# Minibinder interactions with a putative transcriptional regulator

The binder covers a surface of a putative transcriptional regulator where short helices meet their connecting loops. A tryptophan, a phenylalanine, a methionine and a leucine lie there among threonines, alanines and lysines. The binder is an 85-residue miniprotein that approaches this surface with its second and third helices and the loop that follows them.

Target sequence: MNVGKSIKVALAQKGMSQVELSKRMGFTHTWVSALANKKKASTATIEALATQFDMKVSEFIGLGED

Starting binder sequence: SSEKLRRLFKRIYDEYGGDEEKAGKAAADAVDELESRIKNGDEEAKELYSDLVDDVVDPEEFIGLDPDNPADKIKIGRIILRKLA

This is the structural model for those sequences.
Amino acid sequence: MNVGKSIKVALAQKGMSQVELSKRMGFTHTWVSALANKKKASTATIEALATQFDMKVSEFIGLGED
Amino acid sequence: SSEKLRRLFKRIYDEYGGDEEKAGKAAADAVDELESRIKNGDEEAKELYSDLVDDVVDPEEFIGLDPDNPADKIKIGRIILRKLA
């Protein structure tokens, strides 16, 4: 599981910037950047991210797999 | 999670007592200070901020809030205090 990679891949697939994700999540750009450099995150964070990308959790996690 | 981070927010909570609005604003201002220190290359601030991101248990409480809106910023600060203090 590599949540940071999943975020980067999902952003590219959806044509979404980190700034746009930050606005959707109520996060600052700095917060999103920090999250994009992590391998793990809480279940709640993963679920919220998957929702913002309009994906199932399994699909979202799969994006960060090598 | 960082013990330093939890001590920071506990100190803010204790300072303002039951005044949740003032405590929330102080917590939000503390997060802003960490972000400013990160922009200036402060490695301790980066570590503390990374720990803050790790310790957010339910980020759905943040969805729909605008950190540039003063009232929402206070709400964000109160959420952080509830989770860390």

All structures and outcomes here are computed, and none is measured. Each variant is made from the current lead, meaning the best design so far, and is compared with it. Edits are always to the binder, and target residues are identified as such.

## 1. Y49H and P59V

The Y49H/P59V variant is predicted to bind the target less avidly than the starting design. Y49, on helix 3, hydrogen bonds to target T28 and the backbone of target W31, and rests against target T30, W31 and A34. P59, in the loop, meets target F27, A44 and T45.

Histidine offers a smaller ring than tyrosine, and valine removes proline's restraint on the backbone. The variant cannot be placed reliably on the target, and either edit could be responsible. Neither is kept.

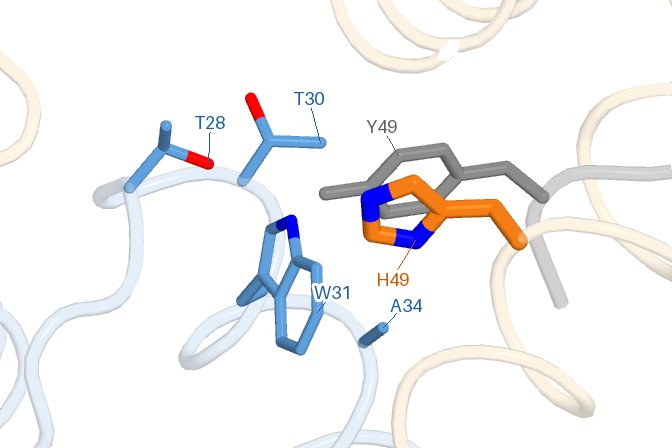
Y49H beside target T28, T30, W31 and A34, with the old side chain in gray, the new one in orange and target residues in blue. In every panel, a dashed line is a polar contact in that particular model; only those that persist from model to model count as bonds in the text.

## 2. V53D

When V53D is introduced into the starting design, predicted binding declines. V53, on helix 3, nestles against target W31, L35 and K38, whereas the aspartate variant has no dependable bound structure. Aspartate might in principle pair with the lysine, but burying a charge beside tryptophan and leucine probably costs more than that would return. Valine stays.

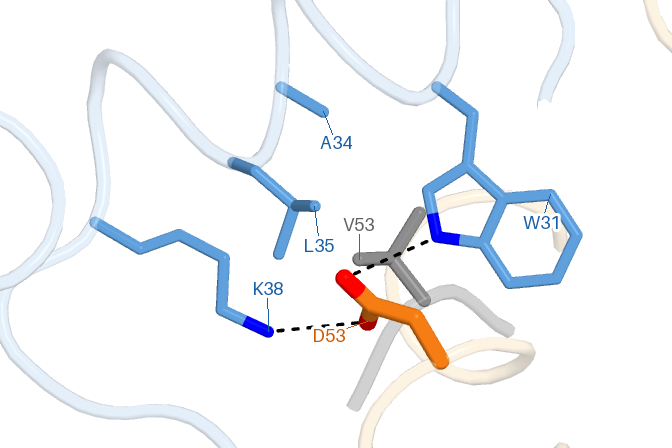
V53D with target W31, A34, L35 and K38.

## 3. Y49N

With Y49N, binding to the target would probably be improved. Asparagine gives up the tyrosine's contacts with target T28, W31 and A34 and concentrates on target T30, touching it and hydrogen bonding to both its side chain and its backbone. A short amide appears well matched to these polar groups.

The surroundings shift too. Binder V57 now reaches target F27 and W31, and P59 reaches target A48, while E35 no longer lies against target T28, nor V56 against target W31. Removing the ring may let the loop settle differently. This variant becomes the current lead.

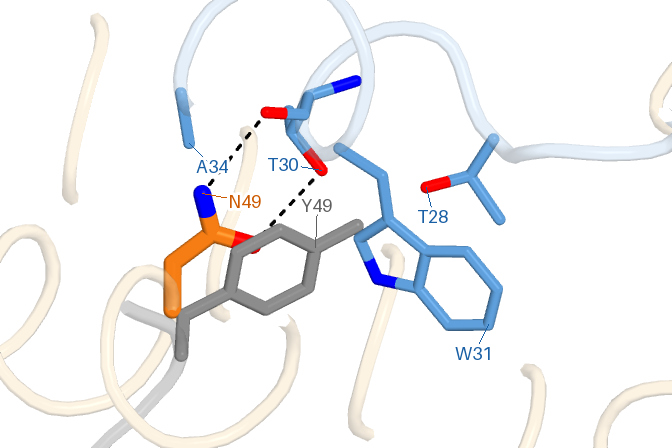
Y49N with target T28, T30, W31 and A34.

## 4. E35L and N49E

Predicted binding under E35L and N49E is severely impaired. In the current lead, E35 on helix 2 leans on target T30, the same threonine that N49 hydrogen bonds to. The edits make one neighbor of that threonine nonpolar and the other longer, charged and unable to donate a side-chain hydrogen bond. No trustworthy complex emerges, and their effects cannot be separated. Both are dropped.

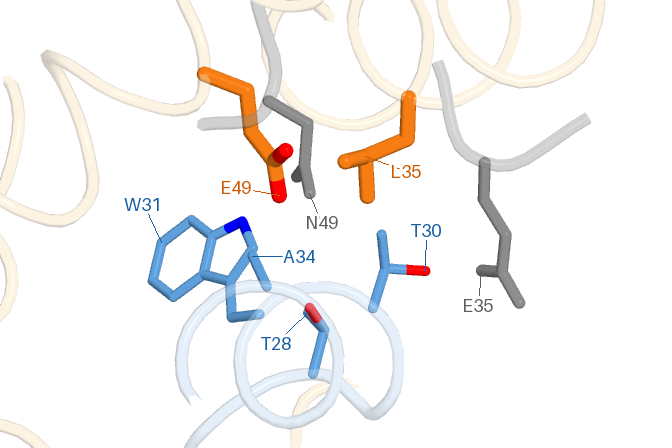
N49E and E35L with target T28, T30, W31 and A34.

## 5. P59L

The P59L variant is expected to bind less avidly than the current lead. P59 fits against the small side chains of target A44, T45 and A48, and with leucine the binder's placement becomes uncertain. Leucine is also nonpolar, so proline's compact shape or its stiffening of the loop may be what matters. Proline is retained.

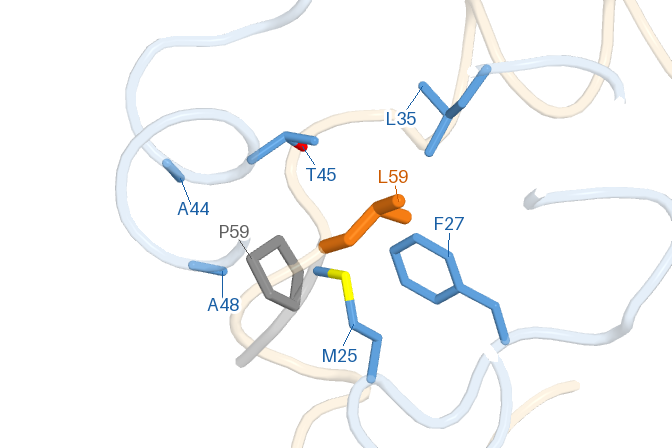
P59L with target M25, F27, L35, A44, T45 and A48.

## 6. V53D

When V53D is introduced into the current lead, which now carries Y49N, computed binding declines sharply. Valine still touches target W31, L35 and K38, and aspartate again leaves no reliable bound arrangement. A loss in both backgrounds supports the inference that this largely hydrophobic spot accommodates a carboxylate poorly. The edit is discarded.

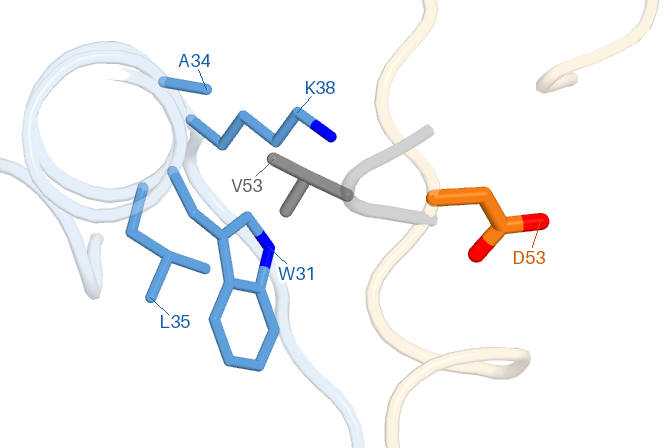
V53D near target W31, A34, L35 and K38.

## 7. I63D

With I63D, predicted binding is essentially untouched. I63, in the loop, lies against target M25 and shares a backbone-to-backbone hydrogen bond with it, while aspartate only grazes that methionine. These contacts seem to contribute little, or their loss is offset, perhaps because a loop position lets the charge stay in water. The current lead keeps isoleucine.

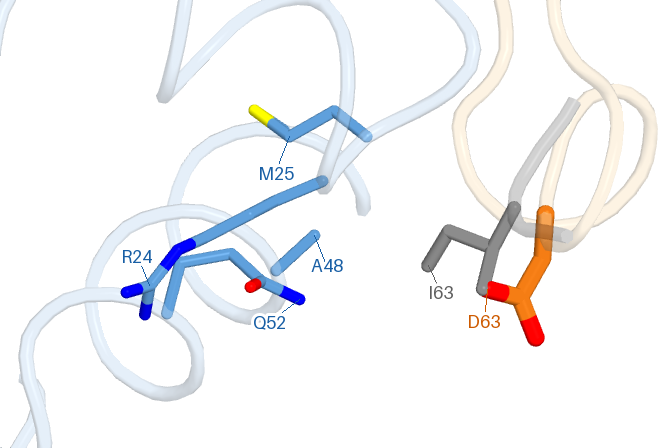
I63D with target R24, M25, A48 and Q52.

## 8. N49M and D54P

Modelled binding under N49M and D54P is greatly impaired. Methionine cannot reproduce the hydrogen bonds between N49 and target T30. Proline removes the charge that D54 uses in a salt bridge with target K38, and may also distort helix 3. Either change could explain the loss, and the variant gives no credible bound structure to examine. Neither is carried forward.

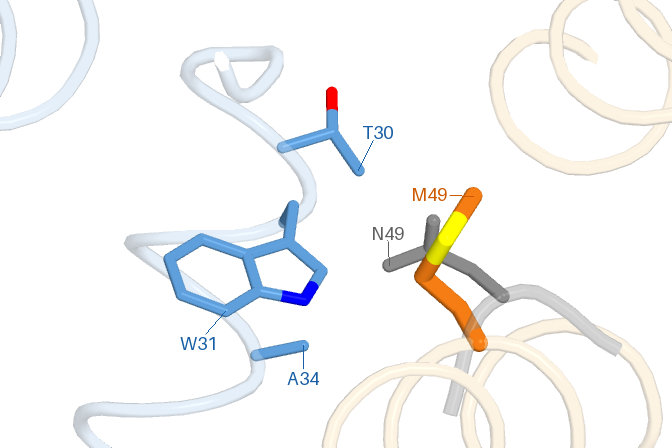
N49M with target T30, W31 and A34.

## 9. V53M

The V53M variant is predicted to bind less avidly than the current lead. Methionine keeps the valine's contacts with target W31 and L35 and exchanges target K38 for F27. Elsewhere, E35 comes to rest on target T28, but N49 loses its hydrogen bonds and packing with target T30.

The longer side chain may shift helix 3 enough to disengage N49. Together with V53D, this suggests that position 53 needs to be both nonpolar and compact. Valine remains.

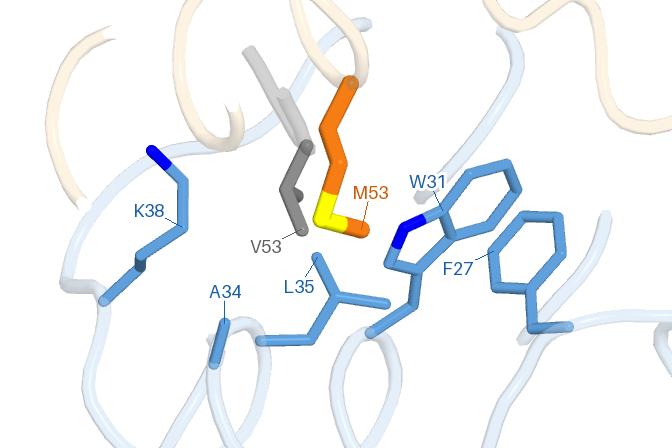
V53M with target F27, W31, A34, L35 and K38.

## 10. L52W

When L52W is introduced, predicted binding falls steeply. L52, on helix 3, sits against target W31, and the variant cannot be positioned with any certainty. A much larger ring probably crowds either the target's tryptophan or the binder's own helices. Leucine stays.

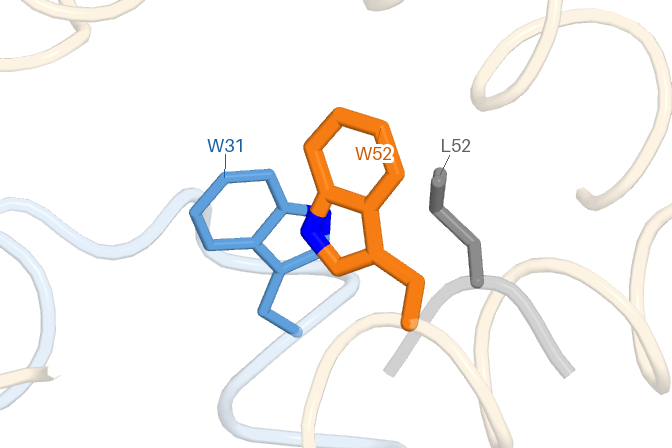
L52W with target W31.

## 11. D54N

With D54N, binding is expected to be compromised. Asparagine is close to aspartate in size and still touches target K38, but it cannot form the salt bridge. V53 also trades target K38 for F27, and I63 loses its backbone hydrogen bond to target M25. Since the shape changes so little, the missing negative charge is the likeliest cause. D54 is retained.

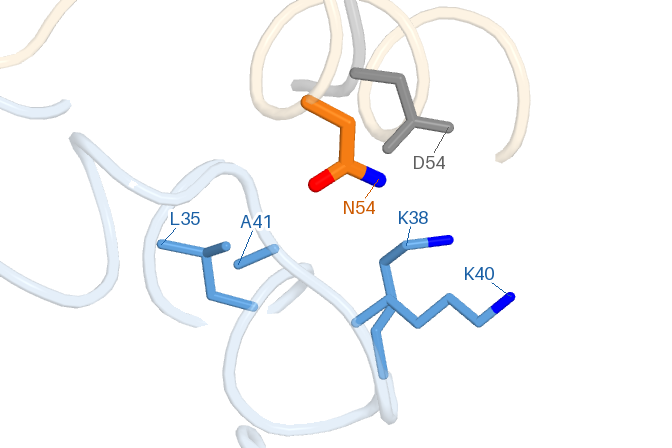
D54N with target L35, K38, K40 and A41.

## 12. N49F

Computed binding under N49F is impaired. Phenylalanine spreads over target T30, W31 and A34, much as the original tyrosine does, and forfeits the hydrogen bonds to target T30. The contacts of E35 with target T28 and of V56 with target W31 return. Meanwhile, I63 parts from target M25, and D68 loses a salt bridge with target K23.

A ring here seems to restore part of the starting arrangement at the expense of these loop contacts. The current lead is unchanged.

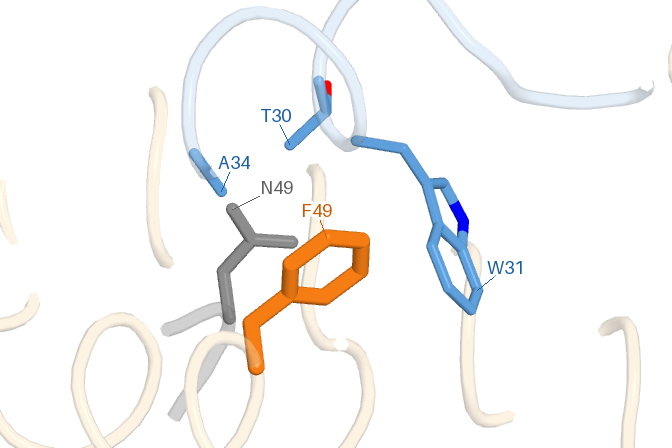
N49F with target T30, W31 and A34.

## 13. I38L

The I38L variant is predicted to bind about as well as the current lead. Position 38, on binder helix 2, touches target T30 with either side chain. The two are equal in size and differ in branching, which this version of the interface appears to tolerate. The edit is not adopted.

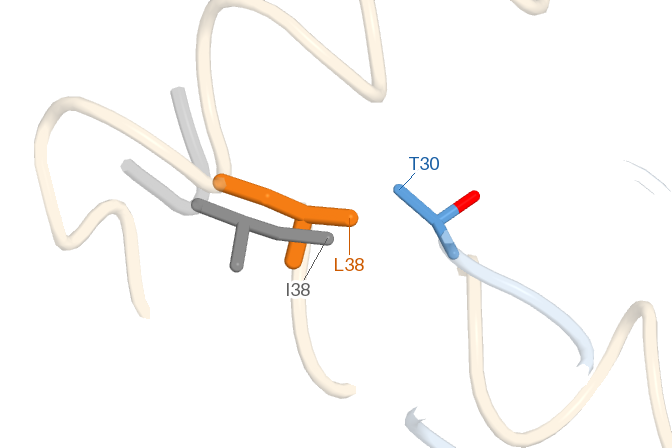
I38L with target T30.

## 14. V57Y

When V57Y is introduced, modelled binding improves. V57, in the loop after helix 3, touches target F27 and W31. Tyrosine keeps both contacts, extends to target M25 and T45, and hydrogen bonds to the backbone of target M25. Its ring plausibly fills space among the nonpolar side chains while its hydroxyl finds a polar partner.

On helix 2, V31 now meets target T28, and E35 hydrogen bonds to the backbone of target H29. The gain comes despite lost packing between N49 and target T30 and between V53 and target K38, and the loss of I63's backbone hydrogen bond to target M25. V57Y joins Y49N in the current lead.

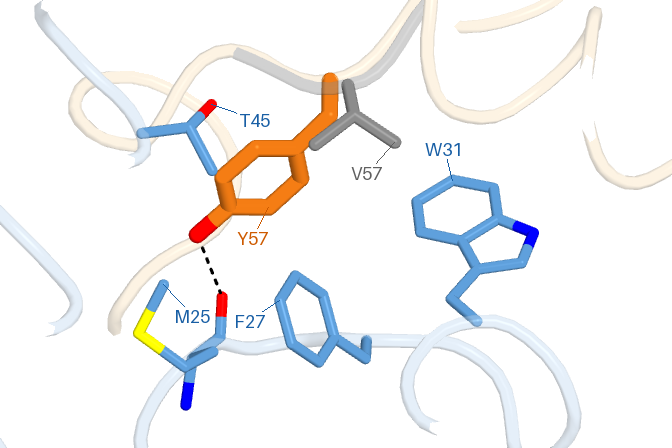
V57Y with target M25, F27, W31 and T45.

## 15. N49Y

With N49Y, which restores the starting residue, binding is expected to be badly compromised. In the current lead, N49 hydrogen bonds to target T30 and W31. Tyrosine instead bonds to target T28 and covers target T30, W31 and A34.

E35 switches its hydrogen bond from the backbone of target H29 to target T28, V31 leaves that threonine, and D68 loses a hydrogen bond to target H29. As with phenylalanine, the ring's broader contact seems to displace useful interactions elsewhere. Asparagine stays.

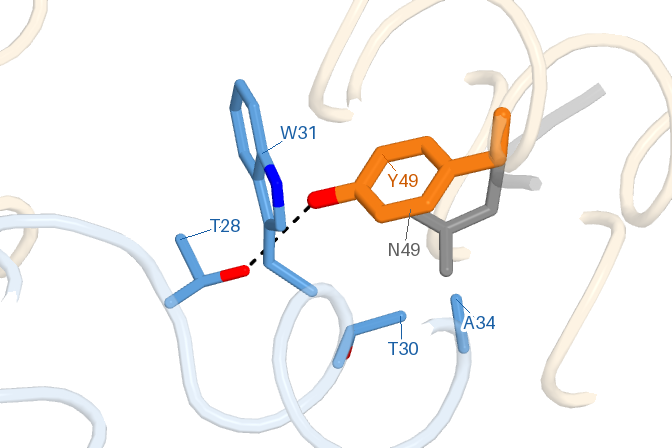
N49Y with target T28, T30, W31 and A34.

## 16. D29N and D58V

Predicted binding under D29N and D58V is improved. Neither position 29 on helix 2 nor position 58 in the loop makes a persistent contact with the target, before or after, so contacts do not explain the gain. Both edits remove a negative charge and could alter the binder's electrostatics or local conformation, but neither can be credited alone. Both enter the current lead.

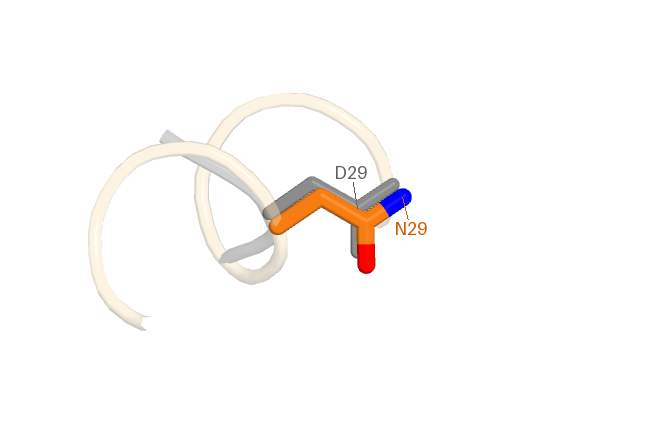
D29N, with no target residue near enough to be drawn.

## 17. I38L

The I38L variant is now predicted to bind far less avidly than the current lead. Leucine still touches target T30, but N49 loses a hydrogen bond to that threonine, V31 leaves target T28, and E35 loses its bond to the backbone of target H29. New contacts of E35 with target T28 and T30, and of P67 with target G26, apparently do not compensate.

The same edit is neutral in variant 13, before V57Y, D29N and D58V. The V31 and E35 contacts lost here arrive with V57Y, so helix 2 may now be more sensitive to side-chain shape. Isoleucine is kept.

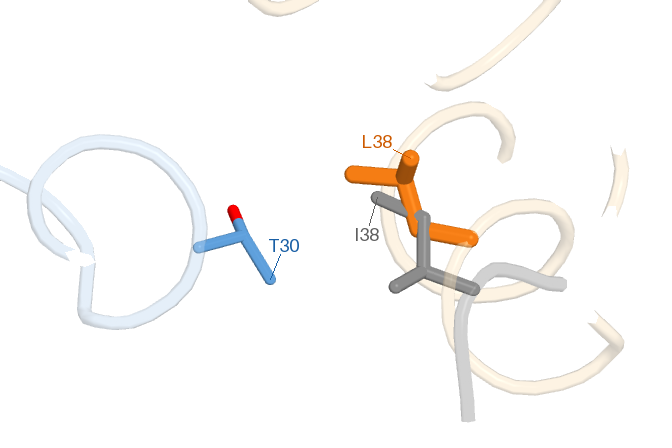
I38L beside target T30.

## 18. V31Q and S50F

When V31Q and S50F are introduced, computed binding declines sharply. V31 rests on target T28, whereas glutamine finds no lasting contact. S50, on helix 3, hydrogen bonds to target K38, and phenylalanine replaces that bond with packing against target L35 and K38.

Also lost are D54's salt bridge with target K38, E35's bond to the backbone of target H29, and P59's contact with target T45. The ring may disturb the lysine's polar pairing, and glutamine may unseat helix 2, but neither edit is tested alone. Both are dropped.

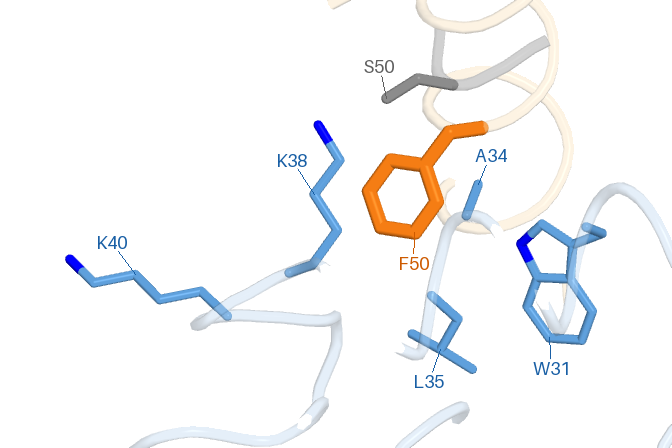
S50F with target W31, A34, L35, K38 and K40.

## The resulting design

The best design is variant 16, which carries D29N, Y49N, V57Y and D58V. It is predicted to bind far better than the starting design, and its interface is modelled with confidence.

Final binder sequence: SSEKLRRLFKRIYDEYGGDEEKAGKAAANAVDELESRIKNGDEEAKELNSDLVDDVYVPEEFIGLDPDNPADKIKIGRIILRKLA

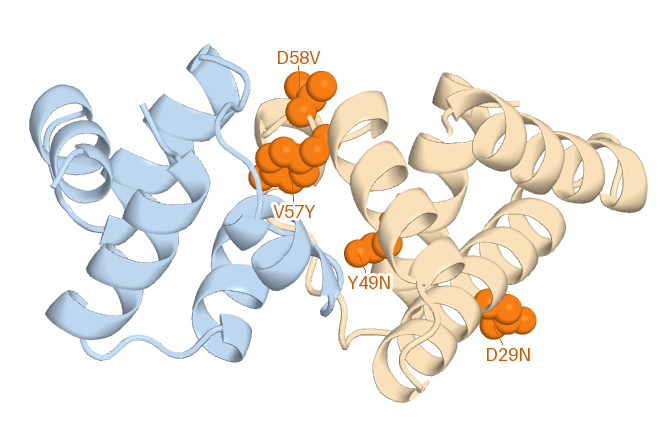
The whole final complex, with the target in pale blue, the binder in pale orange and the side chains that differ from the start as orange spheres.

## What this target wants from a binder

The predictions favor a short amide at binder position 49 to hydrogen bond with target T30, and a tyrosine at 57 to cover target M25, F27 and W31 while bonding to the methionine's backbone. Between them, they favor a compact nonpolar residue at 53 against target W31 and L35, and a negative charge at 54 facing target K38. Proline at 59 suits the small side chains of target A44, T45 and A48.

In the final design, isoleucine is preferred to leucine at 38. V31, E35 and S50 add contacts with target T28, H29 and K38, respectively, although they are only edited in pairs with other changes. Position 63 appears more forgiving.

The predictions argue against phenylalanine or tyrosine at 49, tryptophan at 52, aspartate or methionine at 53, loss of the charge at 54, and leucine at 59. Added bulk is favored at 57, but at 49 and 53 it comes with the loss of polar contacts and weaker predicted binding.